Antibody design against YgiN

The target was YgiN, a bacterial quinol monooxygenase, and the binder was an antibody Fv.

Target: MIKVIAKSFPKEGKVENILELSKELVKETLKENGCIKYEMYQDIKDPNVLIMIEEWETIEDLNSHMASEHFKRIVPKIGEYREKDSEISVCKKLI

Starting Fv: VH: QVQLQQSGPELVRPGVSVKISCKGSGYEFTDDFMHWVKQSHAESLEWIGVILPEYLDTNYNQKFKDKATMTVDISSSTAYLELARLTSEDSAIYYCARSPYFFFPMDYWGQGTLVTVSS VL: DIVMTQTPKFLLVSAGDKVTITCKASQSSNNLYTWYQQKPGQSPKLLIYYGFIRYTGVPDRFTGSGYGTDFTFTISTVQAEDLAVYFCQQNRYYGSTFGGGTKVEIK

The predicted pose of the binder on its target:
Amino acid sequence: MIKVIAKSFPKEGKVENILELSKELVKETLKENGCIKYEMYQDIKDPNVLIMIEEWETIEDLNSHMASEHFKRIVPKIGEYREKDSEISVCKKLI
Amino acid sequence: QVQLQQSGPELVRPGVSVKISCKGSGYEFTDDFMHWVKQSHAESLEWIGVILPEYLDTNYNQKFKDKATMTVDISSSTAYLELARLTSEDSAIYYCARSPYFFFPMDYWGQGTLVTVSS
Amino acid sequence: DIVMTQTPKFLLVSAGDKVTITCKASQSSNNLYTWYQQKPGQSPKLLIYYGFIRYTGVPDRFTGSGYGTDFTFTISTVQAEDLAVYFCQQNRYYGSTFGGGTKVEIK
């Protein structure tokens, strides 16, 4: 089981633009084989920090996700609303 | 089975341009990222940029934004790197390299194209 | 911009030695670290991705690990064919940053 934590930093005033695009991304991602969890969160203290929490059965499932049509189409569009690159951690489960 | 075949060595004068080719085979050319990398010497790799042929999306390293132009010809499964206004500092080996996924490294590399800018 | 500082620049070792190479990012970003091997006269080859996953066909003596901004590549028992320059890379959304490389020679 692979856990992914992806922290995004929207440009000022652009959180809703990212959320709108993310709705389709989440919808299509949840249909993928091996997707256990794919949920977006907002930091309680900093509304300009968005966090995607993902769980995948295998690393191959994660790689297939990043090769998917919806990922390759939507994620670049989301990137136009980011202030800087996302911070991404790919983790194995220990406990 | 994935193969990236680059064009041959170039010996060029300062101030002109050169266009390098990279033909991909054994995979879906339009689905995968194509990167370009400069190697000036054995301990120096510099990322030039990436192109996604399906959407013609490009992203350049800021250092190369006014030096390099990446294009593709989908019908021939060929990527191109054009280097403008060449100087001796542009003398290097240039690689194309494929990445099949976002955030995935370059898993297949071309053989490299030596560009020599002579005065 | 993220600067990748790779150390050491050069290692002269004997066959059977343990090789350790470190790569440090100038700021926290992600753990999507890659290690490449480039033998003399060859193109770079992928060894390790996502910080610790060996690419297909890569021998077990090659490992990756790391925390925060500090990532480590290890050859547990170096062999003569491991003579190469090794590069780290941090993969990002659209871009990549390479370390300065480490030349490994076998005496």

The site spanned a helical stretch from Ile59 to Pro76, a loop carrying Asp85, and the strand around Ile88. We number each chain sequentially and mark antibody residues VH or VL; unmarked residues are the target's. Every structure and binding effect here was computed, not measured. Each round was compared with the baseline, the best design up to then.

Round 1. We begin with VL Asn31→Gln and VL Tyr93→Ala. The asparagine had hydrogen-bonded to the backbone of Ile88 and Val90, the tyrosine to that of Val75. The variant's predicted affinity was lower than the baseline's. No reliable complex emerged; perhaps the longer glutamine fitted the strand poorly.

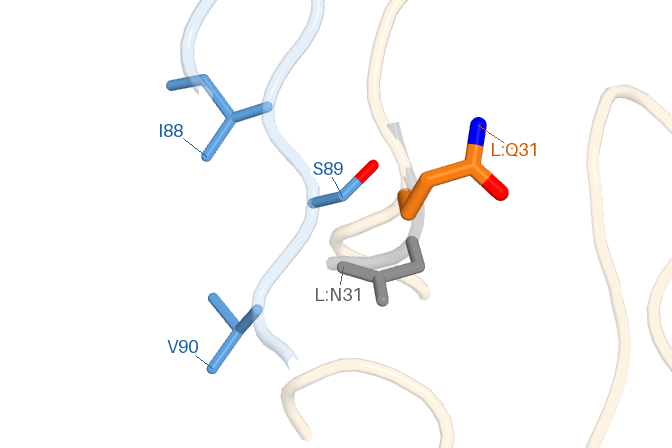
VL Asn31→Gln beside Ile88, Ser89 and Val90, with the old side chain gray, the new one orange and the target blue. In every panel, a dashed line is a polar contact in that particular model; the description keeps to bonds found in a majority of the models.

Round 2. VH Pro100→Val and VH Phe103→Asn replaced a proline grazing Ala67 and Lys72 and a ring resting on Ile88. What followed for predicted binding was severe impairment. The pose became uncertain, possibly because the loop lost both rigidity and a hydrophobic contact.

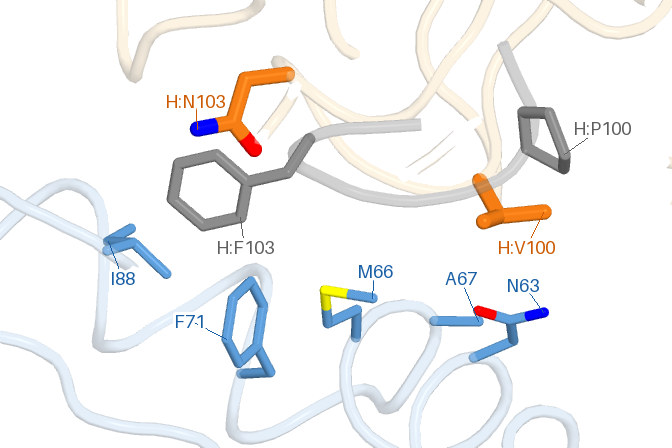
VH Pro100→Val and VH Phe103→Asn near Ala67, Phe71 and Ile88.

Round 3. Next came VL Ser29→Lys, at the fringe of Ser86 to Ile88, and VL Tyr50→Asp, whose ring had lain on Ile59 while hydrogen-bonding to Asn63. This binder was predicted to stick far worse than the baseline. It had no dependable pose, and a carboxylate was probably a poor neighbour for hydrophobic Ile59.

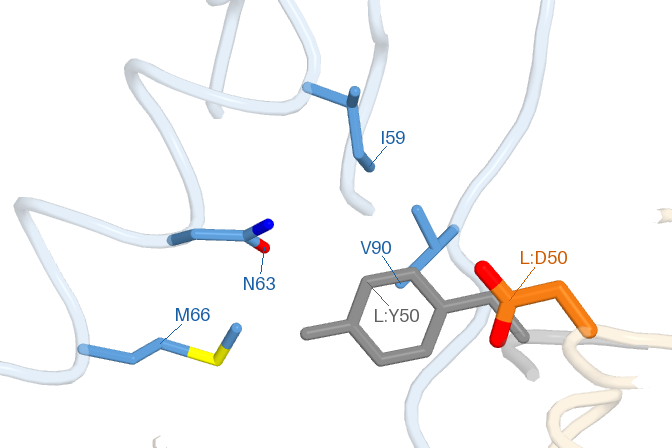
VL Tyr50→Asp near Ile59, Asn63, Met66 and Val90.

Round 4. VH Pro100→Lys revisited the proline, while VH Phe102→Trp enlarged a ring set against Phe71, Lys72 and Pro76. Carrying both, the binder was expected to attach much less firmly. Its placement was unresolved; crowding, or repulsion from Lys72, might have been responsible.

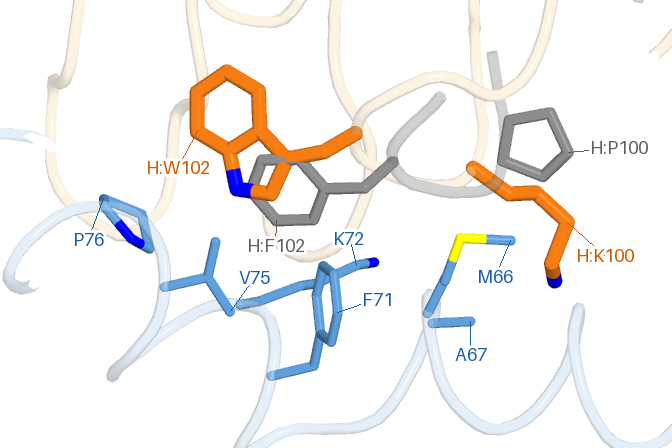
VH Phe102→Trp and VH Pro100→Lys near Phe71, Lys72 and Pro76.

Round 5. VH Phe33→Leu changed a residue brushing Lys72, and VH Tyr101→Asp one lying across Asn63, Met66 and Ala67. Introducing them left predicted affinity about the same, so the baseline stayed. The leucine found no lasting contact, while the aspartate still touched Met66 and Ala67. Elsewhere, VL Tyr50 reached Met66 and VL Tyr93 lost its hydrogen bond. Neither replaced ring seemed essential.

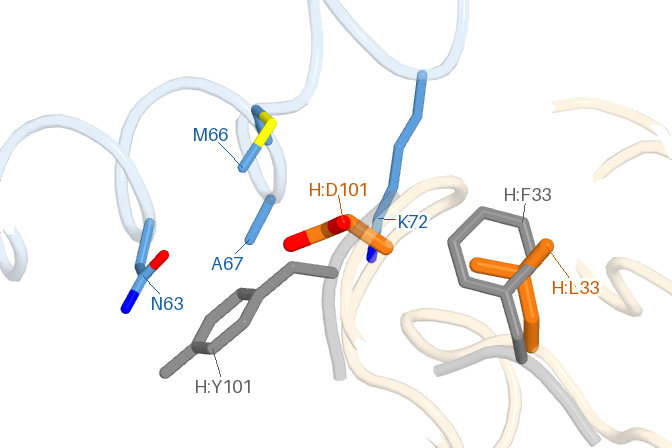
VH Tyr101→Asp and VH Phe33→Leu near Asn63, Met66, Ala67 and Lys72.

Round 6. VH Tyr101→Ser removed the same helix-facing ring, and VL Ser29→Ile added bulk where serine had skimmed the strand. For this pair, computed binding was far lower. No trustworthy pose remained. Since the tyrosine had seemed dispensable, suspicion fell on the isoleucine.

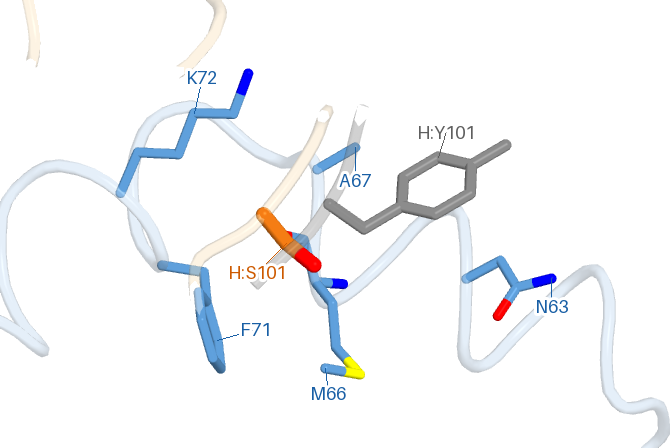
VH Tyr101→Ser near Asn63, Met66 and Ala67.

Round 7. VH Tyr101→Asn altered that helix contact again, alongside VL Asn30→Tyr, where asparagine had leaned on Ile88. Modelled affinity came out below the baseline's. The complex was poorly defined, perhaps because a large ring crowded the strand.

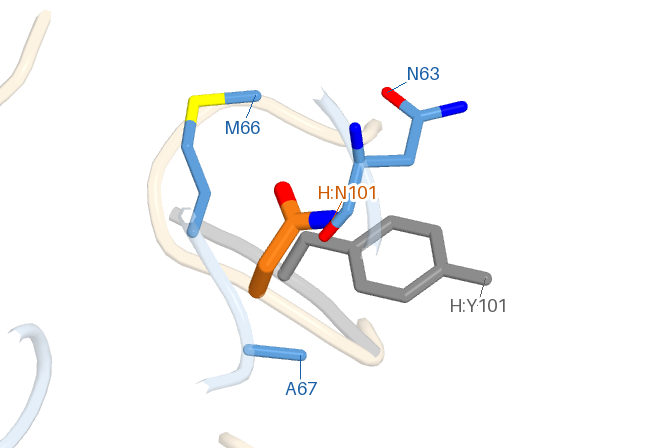
VH Tyr101→Asn near Asn63, Met66 and Ala67.

Round 8. VH Phe102→Ile removed the ring beside Phe71, and VL Leu32→Tyr enlarged a residue touching Ile88 and Val90. The predicted result was a large impairment. Without a credible pose, we can only suspect that these hydrophobic contacts depended on shape.

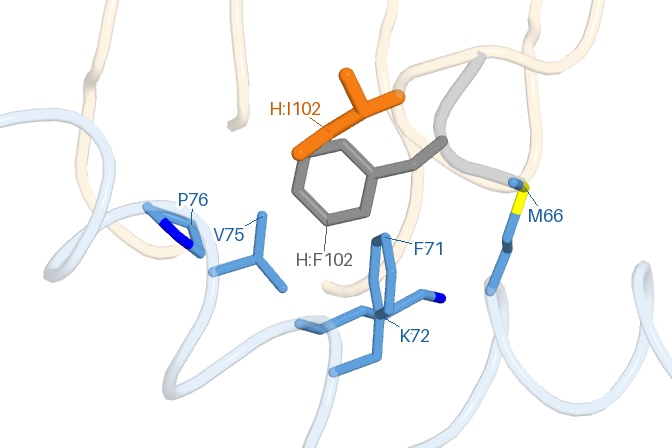
VH Phe102→Ile near Phe71, Lys72, Val75 and Pro76.

Round 9. VH Phe33→Tyr added a hydroxyl near Lys72, and VL Tyr93→Glu gave up contacts with Val75 and Gly79. This binder was predicted to stick better, and it became the baseline. The new tyrosine still only brushed Lys72, but the glutamate formed a salt bridge with Arg82 and a hydrogen bond to the Ser86 backbone. These plausibly outweighed its proximity to negatively charged Asp85 and the departure of VH Phe102 from Pro76.

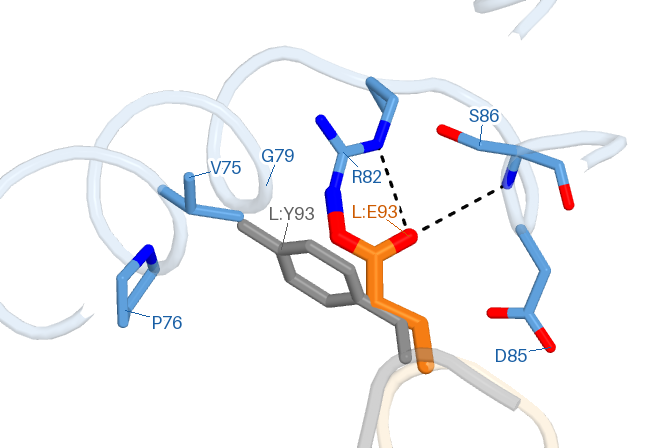
VL Tyr93→Glu near Val75, Arg82, Asp85 and Ser86.

Round 10. VL Ser29→Asn came with VL Tyr49→Gln. The serine by now shared a backbone hydrogen bond with Ile88, and the framework tyrosine touched Ile59 and hydrogen-bonded to Asn63. The binder was expected to attach far less firmly. Its pose was unreliable; glutamine perhaps could not cover Ile59, or asparagine disturbed the strand contact.

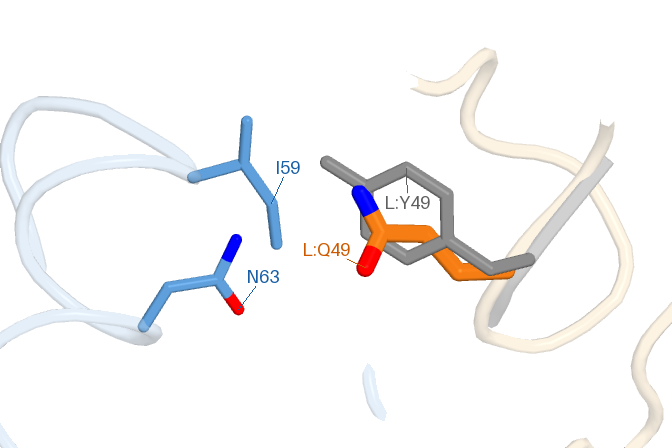
VL Tyr49→Gln near Ile59 and Asn63.

Round 11. VH Phe102→Leu replaced the ring on Phe71 and Val75. VL Tyr50→Trp replaced one touching Ile59, Met66 and Val90 and hydrogen-bonding to Asn63. Introducing them lowered predicted affinity. The leucine made no stable contact, although VH Phe103 reached Phe71. The tryptophan added Leu62 but lost the Asn63 bond, so extra bulk apparently did not repay the losses.

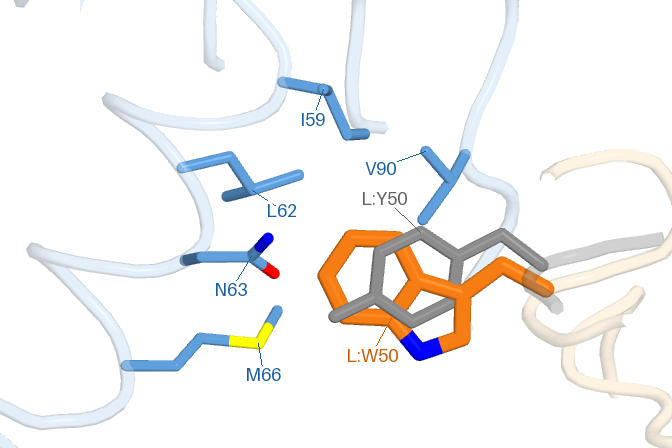
VL Tyr50→Trp among Ile59, Leu62, Asn63, Met66 and Val90.

Round 12. VH Phe103→Leu removed a ring from Met66 and Ile88, while VL Ser29→Met lengthened the residue bonded to the Ile88 backbone. Here, computed binding was lower. No convincing complex formed, and either reduced hydrophobic coverage or bulk beside the strand could have been the cause.

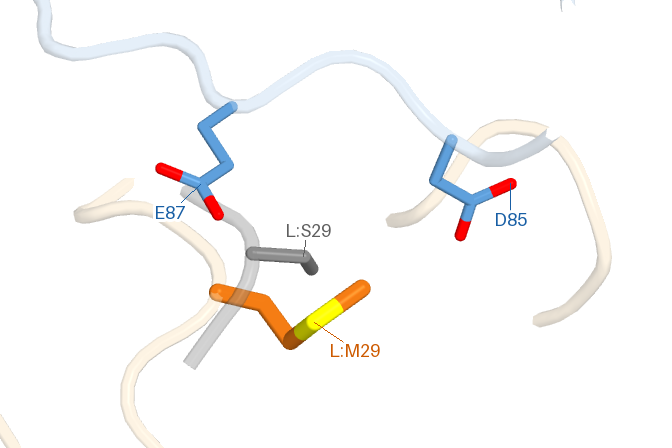
VL Ser29→Met near Asp85 and Glu87.

Round 13. VL Ile53→Val trimmed a contact with Ile59, and VL Tyr94→Ser removed a ring only skimming Val75 and Pro76. Predicted affinity was higher, giving a new baseline. The valine kept Ile59, the serine hydrogen-bonded to Asp85 through both backbone and side chain, and VL Glu93 settled against Arg82 and Ser86. A small donor probably suited this polar loop, even though VH Phe102 left Phe71.

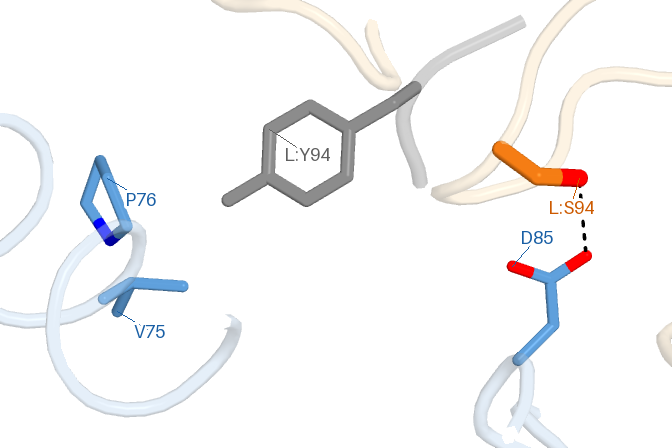
VL Tyr94→Ser near Val75, Pro76 and Asp85.

Round 14. VH Tyr101→Gly deleted the side chain on Met66 and Ala67, and VH Phe104→Tyr added a hydroxyl to the ring on Asn63. What followed was a predicted enhancement, and both were carried forward. The glycine made little contact and the tyrosine stayed on Asn63. However, VH Phe102 regained Phe71, packed against Val75 and formed a backbone hydrogen bond with Met66. Glycine may have let the loop settle closer.

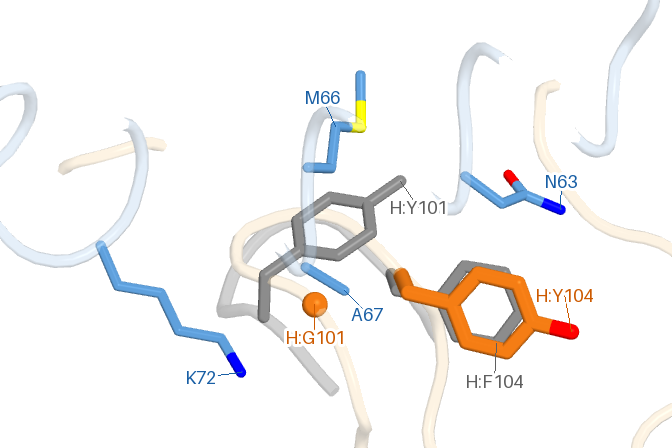
VH Tyr101→Gly and VH Phe104→Tyr near Asn63, Met66, Ala67 and Lys72.

Round 15. VH Asp32→His and VH Leu52→Tyr both concerned Lys72, which had a salt bridge with the aspartate and rested against the leucine. The binder was predicted to stick about as well as the baseline, which was retained. Histidine only grazed the lysine, while tyrosine kept the packing. The contacts did not explain why losing the salt bridge cost so little.

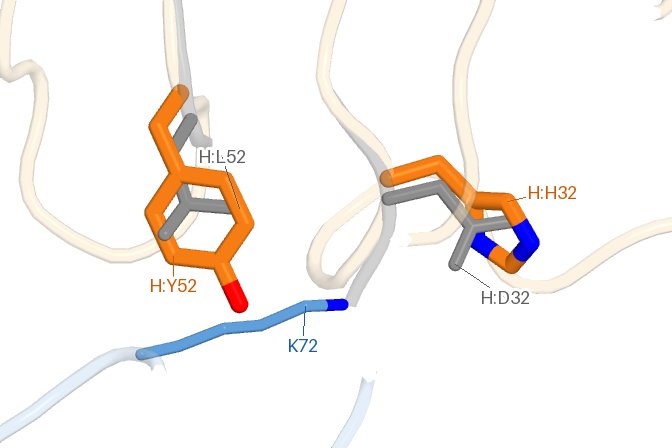
VH Leu52→Tyr and VH Asp32→His around Lys72.

Round 16. VL Ser29→Gly and VL Asn30→Ser shrank two neighbours of Ile88, the first bonded to its backbone and the second packed against it. Carrying them, the binder was expected to attach more firmly, and it became the baseline. The glycine gave up that bond and VL Phe52 left Lys92, but the new serine hydrogen-bonded to the backbone of Ser86 and Ile88. Smaller residues probably fitted this strand edge better.

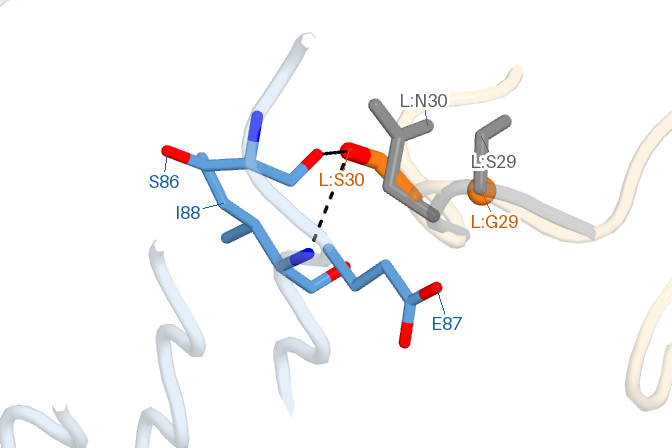
VL Asn30→Ser and VL Ser29→Gly beside Ser86, Glu87 and Ile88.

That design was the best overall, combining rounds 9, 13, 14 and 16. It had a confidently modelled interface and far better predicted binding than the start.

Final Fv: VH: QVQLQQSGPELVRPGVSVKISCKGSGYEFTDDYMHWVKQSHAESLEWIGVILPEYLDTNYNQKFKDKATMTVDISSSTAYLELARLTSEDSAIYYCARSPGFFYPMDYWGQGTLVTVSS VL: DIVMTQTPKFLLVSAGDKVTITCKASQSGSNLYTWYQQKPGQSPKLLIYYGFVRYTGVPDRFTGSGYGTDFTFTISTVQAEDLAVYFCQQNRESGSTFGGGTKVEIK

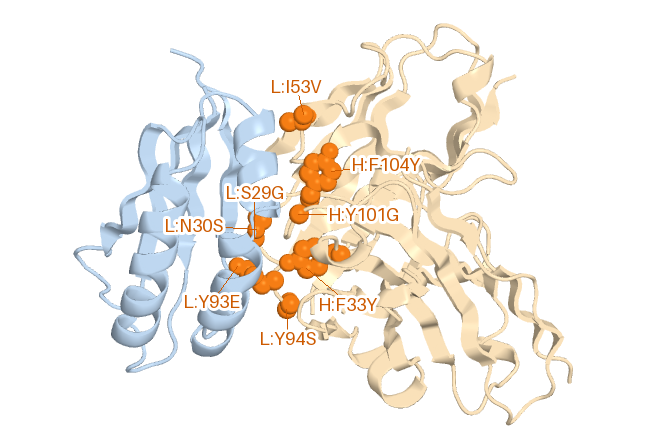
The final complex, with the target pale blue, the binder pale orange and the changed side chains as orange spheres.

So what did this target want? Because replacements came in pairs, individual credit remains an inference. On the helical face, the predictions favored aromatic rings: VH Phe102 and VH Phe103 around Phe71, and VL Tyr49 and VL Tyr50 hydrogen-bonding to Asn63, the latter also covering Ile59 and Val90. They favored flexibility at VH 101, beside the retained VH Pro100.

Along the strand, they favored small residues at VL 29 and VL 30, with VL Asn31 bonding to the target backbone and VL Leu32 on Ile88. At the charged loop, they favored polar partners: VL Glu93 for Arg82, and VL Arg92 and VL Ser94 for Asp85. The changes to avoid, by these predictions, were added bulk at VL 29 to VL 32, a charge at VL 50, and replacement of the phenylalanines at VH 102 and VH 103, even by other hydrophobic residues.